# Nanobody variants against a Roseovarius histidine phosphatase family protein

Target, a histidine phosphatase family protein from Roseovarius: MPDYPDIWFLRHGETEWNLEGRIQGRRDSPLTARGRAQALRQGAIIAPIAARIMPGAGPILVSPLGRARETAALALPDLPARFEPRLAEIDTGAWEGRLKADLPAGLCDLEFYGAAPGGEGVEALMARVEALLQDLGRPTIIVSHGLLGQVLRGLVLGLDRALMGTLPNRQGCVMALSGGAEEILTAPEPVAGPTG

Starting nanobody, numbered sequentially along the chain: QVQLVESGGGLVQAGGSLRLSCAASGSISGLLLAGWYRQAPGKQRELVATISGGGSTRYADSVKGRFTISRDNAKNTVYLQMNSLKPEDTAVYYCRHLNTRDENILSYWGQGTQVTVSS

Computed backbone of the complex, before any changes:
């Protein structure tokens, strides 16, 4: 079992297409107001971790897709980051931009999106994420996506492919991966006042 | 807190069989995966076999057809039946559990049991 360095994984905040149930893949939509609040909450969680690890950490790796870039800008505003193309979400081919409700029902989202015509597929996603993990030599903060995250987290945990899609895909938290285990780091939600 | 205790290792001649047991004590809920790993001297620990909470099994190519993983939920015990043993199977065998708890995934390891296969 490979001995990966510690990883702190951030899924991008809620986007307009997440809210609409629309398939994004390699295409983007802006973060919602909730998505921006989620990214700021991730920032509050990751700041003390970043301060502790930065002298020995590898570069912060961010997916080049806009929703991940926006999340990183909010969560990690004063820290240098590197765009890593292998962190892009699974390519969903012909399904990009379509409503999930208009497509045949699948068993789980990972395998469903992996079946998209003209898309990348789960095997190719696993291969590029595994290659990225093999290149990591130091503690690393990663900002990326939900389906990629299930694969990355599953590989670090040593899960079979069939189990990866069962991992929780929560936004607004930080997934801390250490020693073959995972801790979900959260912060209290702010108390929302009434809107006028 | 979960504690894992392996038993059943020992010395056996090539072609022989052993059955490893991994008894889990403490509160066991949310089992995602149980498995057996092995480590020969100077080598990295490698996966041997896993069984999911739902009962699905997976095996390393080097042991397919010779080893069988199984689980007894009533006894909180995972077994590895090892048949047609080869000297290359010599290693310390470790039991592992992955459990979910409040969205966290907790990893537990046993202390290991030695398996030695003589030619």
């Amino acid at each position: 079992m490979p001995d990966y360095p510690d990883i702190w994984f951030l899924r991008h905040g809620e986007t307009e297409w997440n809210l609409e149930g629309r398939i994004q893949g390699r295409r983007d939509s802006p973060l919602t107001a909730r998505g921006r609040a989620q990214a700021l909450r991730q920032g509050a969680i990751i700041a003390p971790i970043a301060a502790r690890i930065m002298p020995g950490a590898g570069p912060i790796l961010v997916s080049p897709l806009g929703r991940a870039r926006e999340t990183a800008a909010l969560a990690l505003p004063d820290l240098p980051a590197r765009f890593e193309p292998r962190l892009a979400e699974i390519d969903t081919g012909a399904w990009e931009g379509r409503l999930k409700a208009d497509l045949p029902a699948g068993l789980c989202d990972l395998e469903f999106y992996g079946a998209a015509p003209g898309g990348e597929g789960v095997e190719a996603l696993m291969a590029r994420v595994e290659a990225l993990l093999q290149d990591l030599g130091r503690p690393t903060i990663i900002v990326s996506h939900g389906l990629l995250g299930q694969v990355l987290r599953g590989l670090v945990l040593g899960l079979d492919r069939a189990l990866m899609g069962t991992l929780p895909n929560r936004q607004g938290c930080v997934m801390a991966l250490s020693g073959g285990a995972e801790e979900i780091l959260t912060a209290p939600e702010p108390v929302a006042g009434p809107t006028g | 807190q979960v504690q894992l205790v392996e038993s059943g290792g020992g010395l056996v001649q090539a072609g022989g069989s052993l059955r490893l047991s991994c008894a889990a004590s403490g509160s066991i809920s949310g089992l995602l995966l149980a498995g057996w790993y092995r480590q020969a001297p100077g080598k990295q620990r490698e996966l041997v076999a896993t069984i999911s909470g739902g009962g699905s099994t997976r095996y390393a190519d080097s042991v397919k057809g010779r080893f069988t993983i199984s689980r007894d939920n009533a006894k909180n015990t995972v077994y590895l039946q090892m048949n047609s043993l080869k000297p290359e199977d010599t290693a310390v065998y470790y039991c592992r559990h992955l459990n979910t708890r409040d969205e966290n995934i907790l990893s537990y390891w046993g202390q290991g049991t030695q398996v030695t296969v003589s030619s």

The structures and binding effects described here are all computed predictions; none has been measured in the laboratory.

## 1. R58->H/E103->I

This variant changes R58 in CDR2 and E103 in CDR3 of the binder. The pair is predicted to be highly damaging, so the starting design remains the parent. In the parent, R58 packs against target D160 and forms a salt bridge with it, while E103 forms a salt bridge with target R170. The model no longer places the variant reliably, so its new contacts cannot be read. Histidine is mostly neutral near physiological pH and isoleucine has no charge, so weakened charge pairing at both sites probably contributes. The two effects cannot be separated.

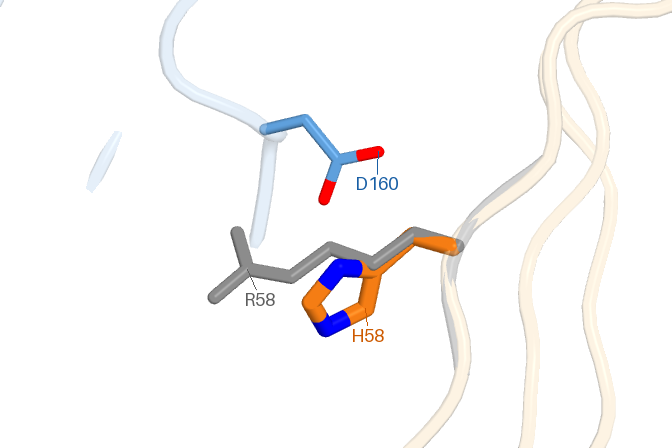
Close-up of R58->H laid onto the parent's pose, with the old side chain in gray, the new one in orange and target residue D160 in blue. Throughout, dashed lines are the polar contacts of just the one model drawn; the text goes by what most predictions agree on, which may be fewer bonds.

## 2. T50->I/S52->T

Here two CDR2 residues of the binder change, both to bulkier ones. Predicted binding is far weaker, and the parent stays as it was. In the parent, T50 has no steady contact with the target, whereas S52 packs against target L163. The variant has no dependable predicted pose, so nothing can be said about what I50 or T52 would touch. Both mutations add bulk, which this part of CDR2 may not accommodate, but the result does not show which one matters more.

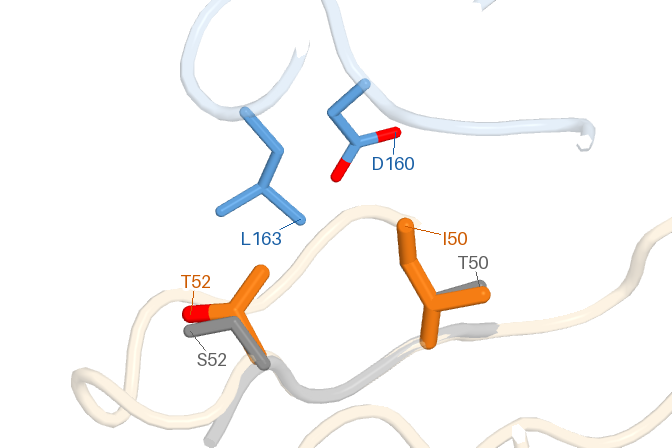
Close-up of T50->I/S52->T laid onto the parent's pose, with target residues D160 and L163.

## 3. S52->F/L106->F

Position 52 changes again, this time to a large aromatic residue, alongside L106 in CDR3. The variant is predicted to be damaging, though less severely than the previous two, and it is not carried forward. S52 packs only on target L163; F52 reaches L159, D160 and L163. The binder's S56 also gains a hydrogen bond to D160. At position 106, leucine and phenylalanine alike make only marginal contact with target A181. The contacts therefore do not explain the loss: on paper, the interface has grown. It is a useful reminder that more contacts need not mean better predicted binding.

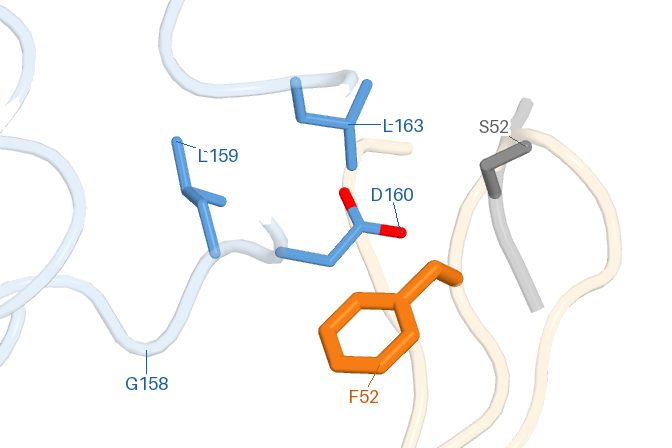
Close-up of S52->F, with target residues G158, L159, D160 and L163.

## 4. L33->Q/I105->F

This variant makes CDR1 residue L33 polar and CDR3 residue I105 aromatic. Its predicted binding is much weaker, leaving the starting design as the parent. There, L33 packs on target L163. I105 packs on target L157 and E182, and its backbone hydrogen-bonds with the backbone of E182. None of these contacts can be confirmed in the variant, whose pose is uncertain. Phenylalanine is larger than isoleucine and may fit poorly, but L33->Q changed at the same time, so the blame cannot yet be assigned.

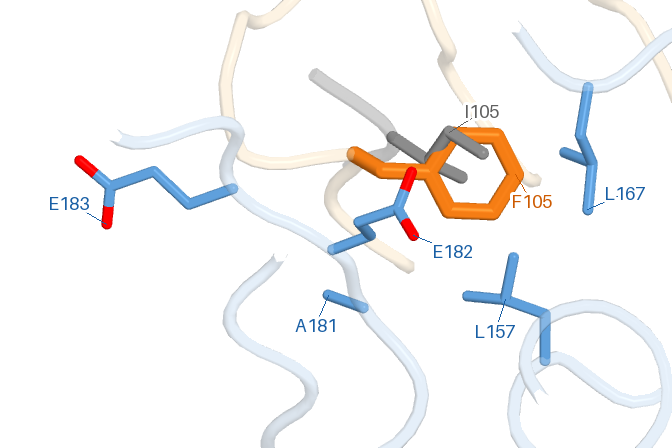
Close-up of I105->F laid onto the parent's pose, with target residues L157, L167, A181, E182 and E183.

## 5. I105->T/S107->T

Both mutations lie in CDR3, and both introduce threonine. Together they are predicted to be strongly damaging, and the parent is unchanged. I105 supplies the packing on target L157 and E182 described above, while S107 packs on target A181. The model gives no trustworthy placement for either threonine. At position 105, threonine is smaller and more polar than isoleucine, so a loss of hydrophobic packing is a plausible cause. The S107->T mutation may also contribute.

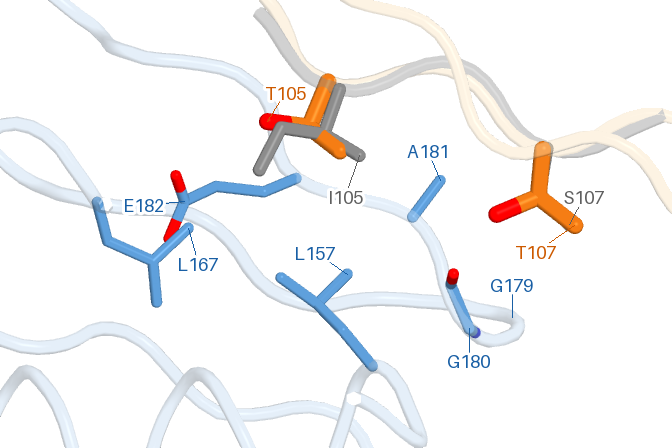
Close-up of I105->T/S107->T laid onto the parent's pose, with target residues L157, L167, G179, G180, A181 and E182.

## 6. I105->M

Now position 105 changes alone, to another hydrophobic residue. Even so, predicted binding falls sharply, and the mutation is dropped. This is a cleaner test than the earlier ones, because nothing else differs from the parent. Methionine is also hydrophobic, but it is unbranched and more flexible than isoleucine. The position thus seems to depend on side-chain shape as well as hydrophobicity. That remains an inference, since the variant's pose is too uncertain to show which contacts with L157 or E182 are lost.

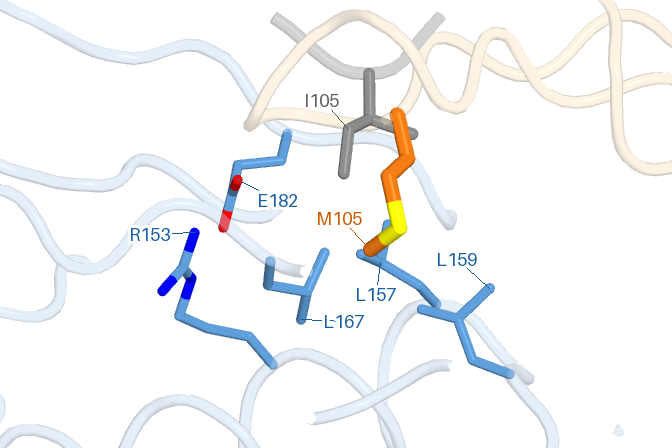
Close-up of I105->M laid onto the parent's pose, with target residues R153, L157, L159, L167 and E182.

## 7. S107->N

This single mutation replaces a small polar CDR3 residue with a larger polar one. It is predicted to be advantageous, and the variant becomes the new parent. S107 only packs on target A181. N107 packs on both G180 and A181, and its side chain hydrogen-bonds to the backbone of target G179. Elsewhere, the binder's L98 loses its packing on L157. A likely reason for the net gain is that asparagine's longer, polar side chain can reach a backbone partner that serine does not.

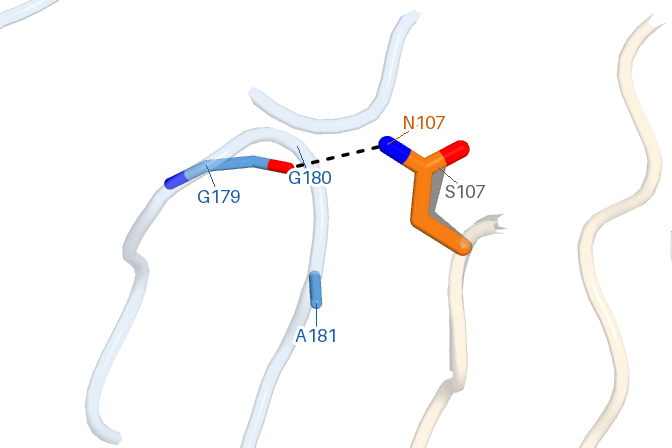
Close-up of S107->N, with target residues G179, G180 and A181.

## 8. L33->Q/N104->S

L33->Q returns, now on the N107 parent and paired with a CDR3 mutation. Predicted binding is stronger, and both mutations are carried forward. L33 packs on target L163; Q33 packs on L159 and L163, and its side chain hydrogen-bonds to the backbone of G158 and D160. At position 104, serine keeps the side-chain hydrogen bond to the backbone of I184 but gives up asparagine's packing on E183. L98 now packs on L159, and E103 on P168. Glutamine's added polar contacts plausibly help, though the pair was not split. The result also shifts suspicion for variant 4 towards I105->F, with the caveat that the parent has changed since then.

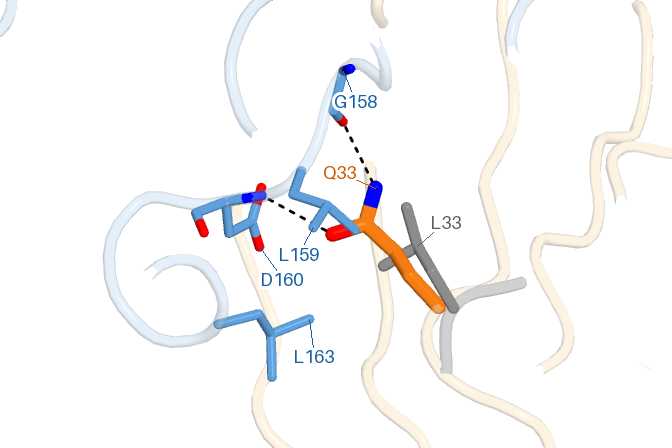
Close-up of L33->Q, with target residues G158, L159, D160 and L163.

## 9. T100->I

A polar CDR3 residue becomes hydrophobic. The mutation is predicted to be tolerated, with binding about the same, so the parent keeps T100. That threonine has no steady contact with the target, whereas I100 packs on target P168. Nearby, E103 gains packing on I184, and I105 gains packing on L167 and E182. The added hydrophobic contact makes chemical sense, but the contacts do not explain why it brings no clear predicted benefit.

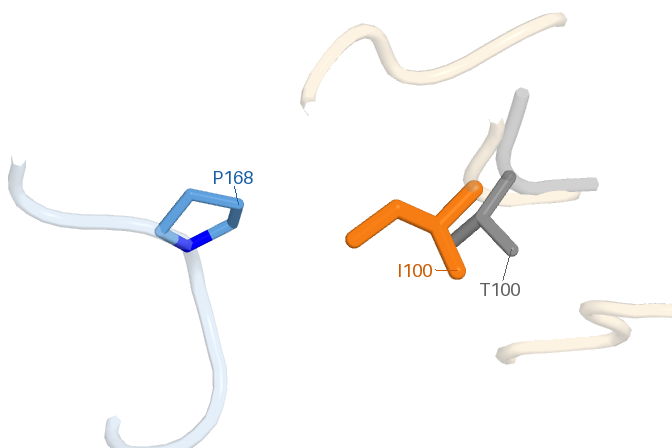
Close-up of T100->I, with target residue P168.

## 10. S104->T/L106->F

Two CDR3 positions change, each to a larger residue. Predicted binding is essentially unchanged, and the parent is retained. S104's side-chain hydrogen bond to the backbone of target I184 disappears; T104 makes only slight contact with E182 and E183. L106 has no steady target contact, and F106 adds little more than a graze against A181. Meanwhile, E103 gains packing on I184 and I105 gains packing on E182. These gains may offset the lost hydrogen bond, but the two mutations could also have opposing effects of their own.

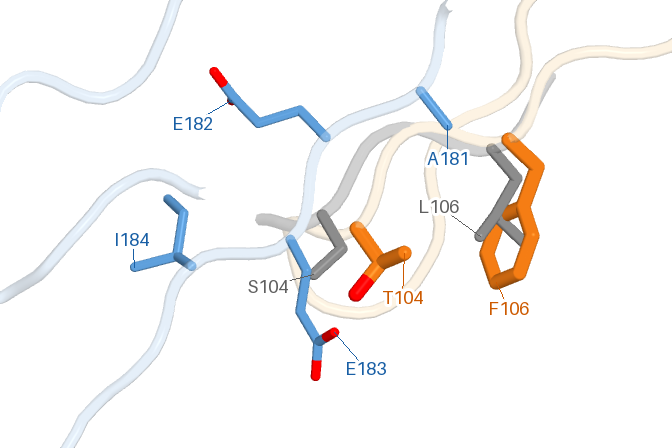
Close-up of S104->T/L106->F, with target residues A181, E182, E183 and I184.

## 11. S104->N/L106->P

This variant restores the original asparagine at position 104 and puts proline at 106. It is predicted to be severely damaging and is not kept. In the parent, S104 hydrogen-bonds through its side chain to the backbone of I184, and L106 has no steady target contact. The variant's placement is unreliable. Since N104 was compatible with earlier parents, proline is the likelier problem: its ring restricts the backbone and could disturb the CDR3 loop. Without L106->P tested alone, this remains a suspicion.

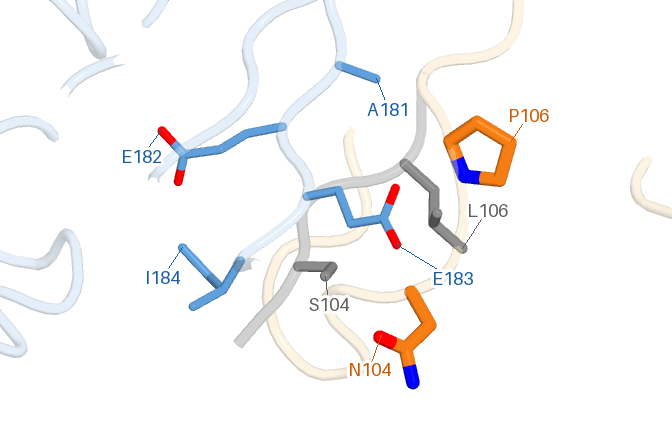
Close-up of S104->N/L106->P laid onto the parent's pose, with target residues A181, E182, E183 and I184.

## 12. R96->K/I105->S

Here a CDR3 arginine becomes lysine, and I105 becomes a small polar residue. Predicted binding is far weaker, so neither mutation is adopted. R96 packs on target M1, and its side chain hydrogen-bonds to the backbone of L157 and G180. I105 packs on L157 and shares a backbone-to-backbone hydrogen bond with E182. No replacement contacts can be assigned with confidence. Serine offers far less hydrophobic surface than isoleucine, which fits the earlier failures at position 105, but the share due to R96->K is unknown.

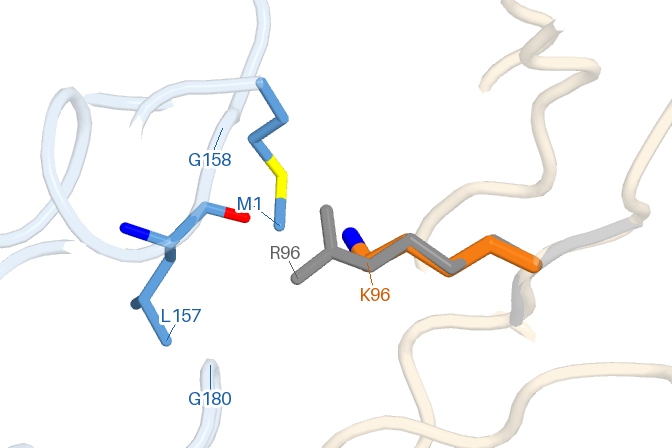
Close-up of R96->K laid onto the parent's pose, with target residues M1, L157, G158 and G180.

## 13. L98->F

One hydrophobic CDR3 residue replaces another, with no accompanying mutation. The change is predicted to be highly damaging, and L98 stays. In the parent, L98 packs on target L159. The model has no firm pose for F98, so the fate of that contact is unclear. Phenylalanine keeps the hydrophobic character but is bulkier and aromatic, suggesting that the space around position 98 is limited.

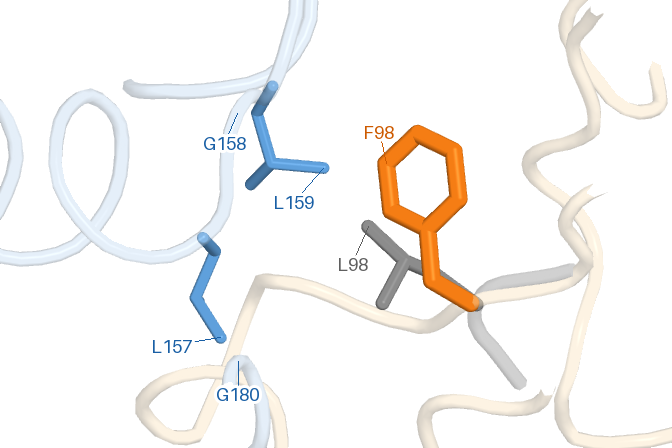
Close-up of L98->F laid onto the parent's pose, with target residues L157, G158, L159 and G180.

## 14. R96->T/L98->I

Both CDR3 positions from the last two variants change together. The pair is predicted to be strongly damaging, and the parent stands. I98 still packs on target L159, but T96 has no steady target contact, so R96's packing on M1 and hydrogen bonds to L157 and G180 are gone. Also lost are L32's packing on L163, R45's backbone hydrogen bond with M1, and E103's packing on P168. New contacts from T50 to D160, I105 to E182 and N107 to the backbone of L157 do not compensate. Threonine is shorter than arginine and uncharged, which probably accounts for much of the loss, although L98->I may add to it.

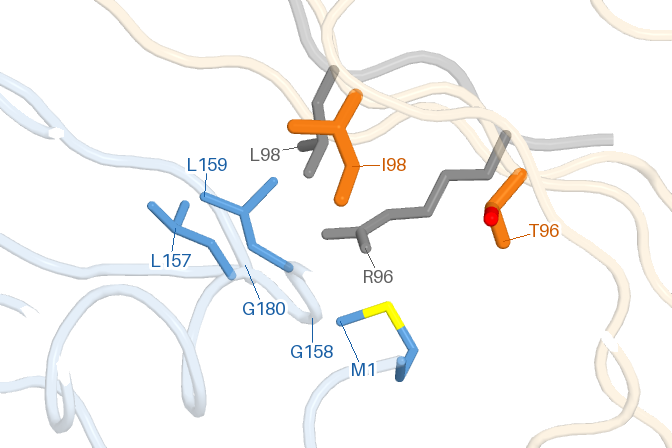
Close-up of R96->T/L98->I, with target residues M1, L157, G158, L159 and G180.

## 15. N99->L/T100->I

T100->I returns, joined by a hydrophobic mutation at its CDR3 neighbour. Predicted binding is stronger, and both mutations enter the parent. I100 packs on target P168, E103 gains packing on I184, and I105 gains packing on L167 and E182. These are the same gains seen with T100->I alone, which left predicted binding about level. N99->L therefore appears to matter in this combination, yet neither N99 nor L99 has a steady target contact. An effect on the loop itself is possible, but the contacts do not show one.

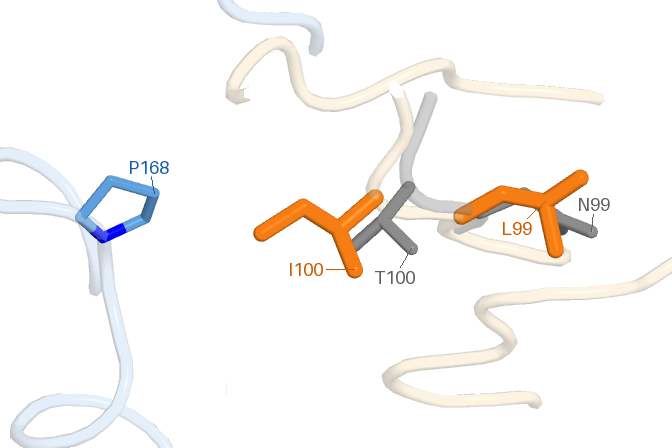
Close-up of N99->L/T100->I, with target residue P168.

## The best design

The last parent is the overall best, with predicted binding far stronger than the starting design's. It carries L33->Q, N99->L, T100->I, N104->S and S107->N, and its interface is modelled with confidence.

Final nanobody: QVQLVESGGGLVQAGGSLRLSCAASGSISGLLQAGWYRQAPGKQRELVATISGGGSTRYADSVKGRFTISRDNAKNTVYLQMNSLKPEDTAVYYCRHLLIRDESILNYWGQGTQVTVSS

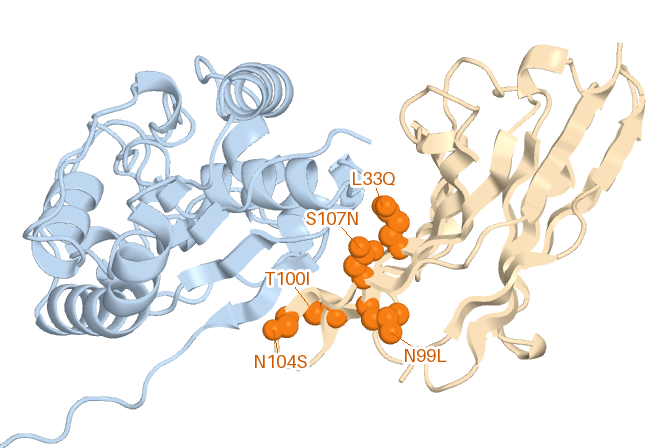
The whole final complex, with the target in pale blue, the binder in pale orange, and the side chains that differ from the start as orange spheres.

## What this target wants from a binder

The predictions favor a CDR3 that combines a closely fitted hydrophobic residue with well-placed polar ones. Isoleucine at 105 is the clearest requirement: methionine fails alone, and phenylalanine, threonine and serine all fail in pairs. Leucine at 98 is also favored, since phenylalanine alone is damaging; isoleucine is doubtful, having been tested only with R96->T. Arginine at 96 is worth keeping for its contacts with target M1, L157 and G180, although both replacements were tested alongside other mutations.

Polar side chains that reach the target's backbone also look useful. Asparagine at 107 has the clearest support, while glutamine at 33 is favored as part of a pair. At 104, serine sits in the best design, but threonine appears tolerable in combination. Retaining R58 opposite target D160 and E103 opposite target R170 is sensible charge matching, though those positions were only changed together.

Hydrophobic residues at 99 and 100 are favored as a pair, not as proven individual gains. The predictions advise caution with added bulk at 50 and 52, and with proline at 106, though none of these was isolated. Above all, a new contact is a reason to test a mutation, not proof that it will help.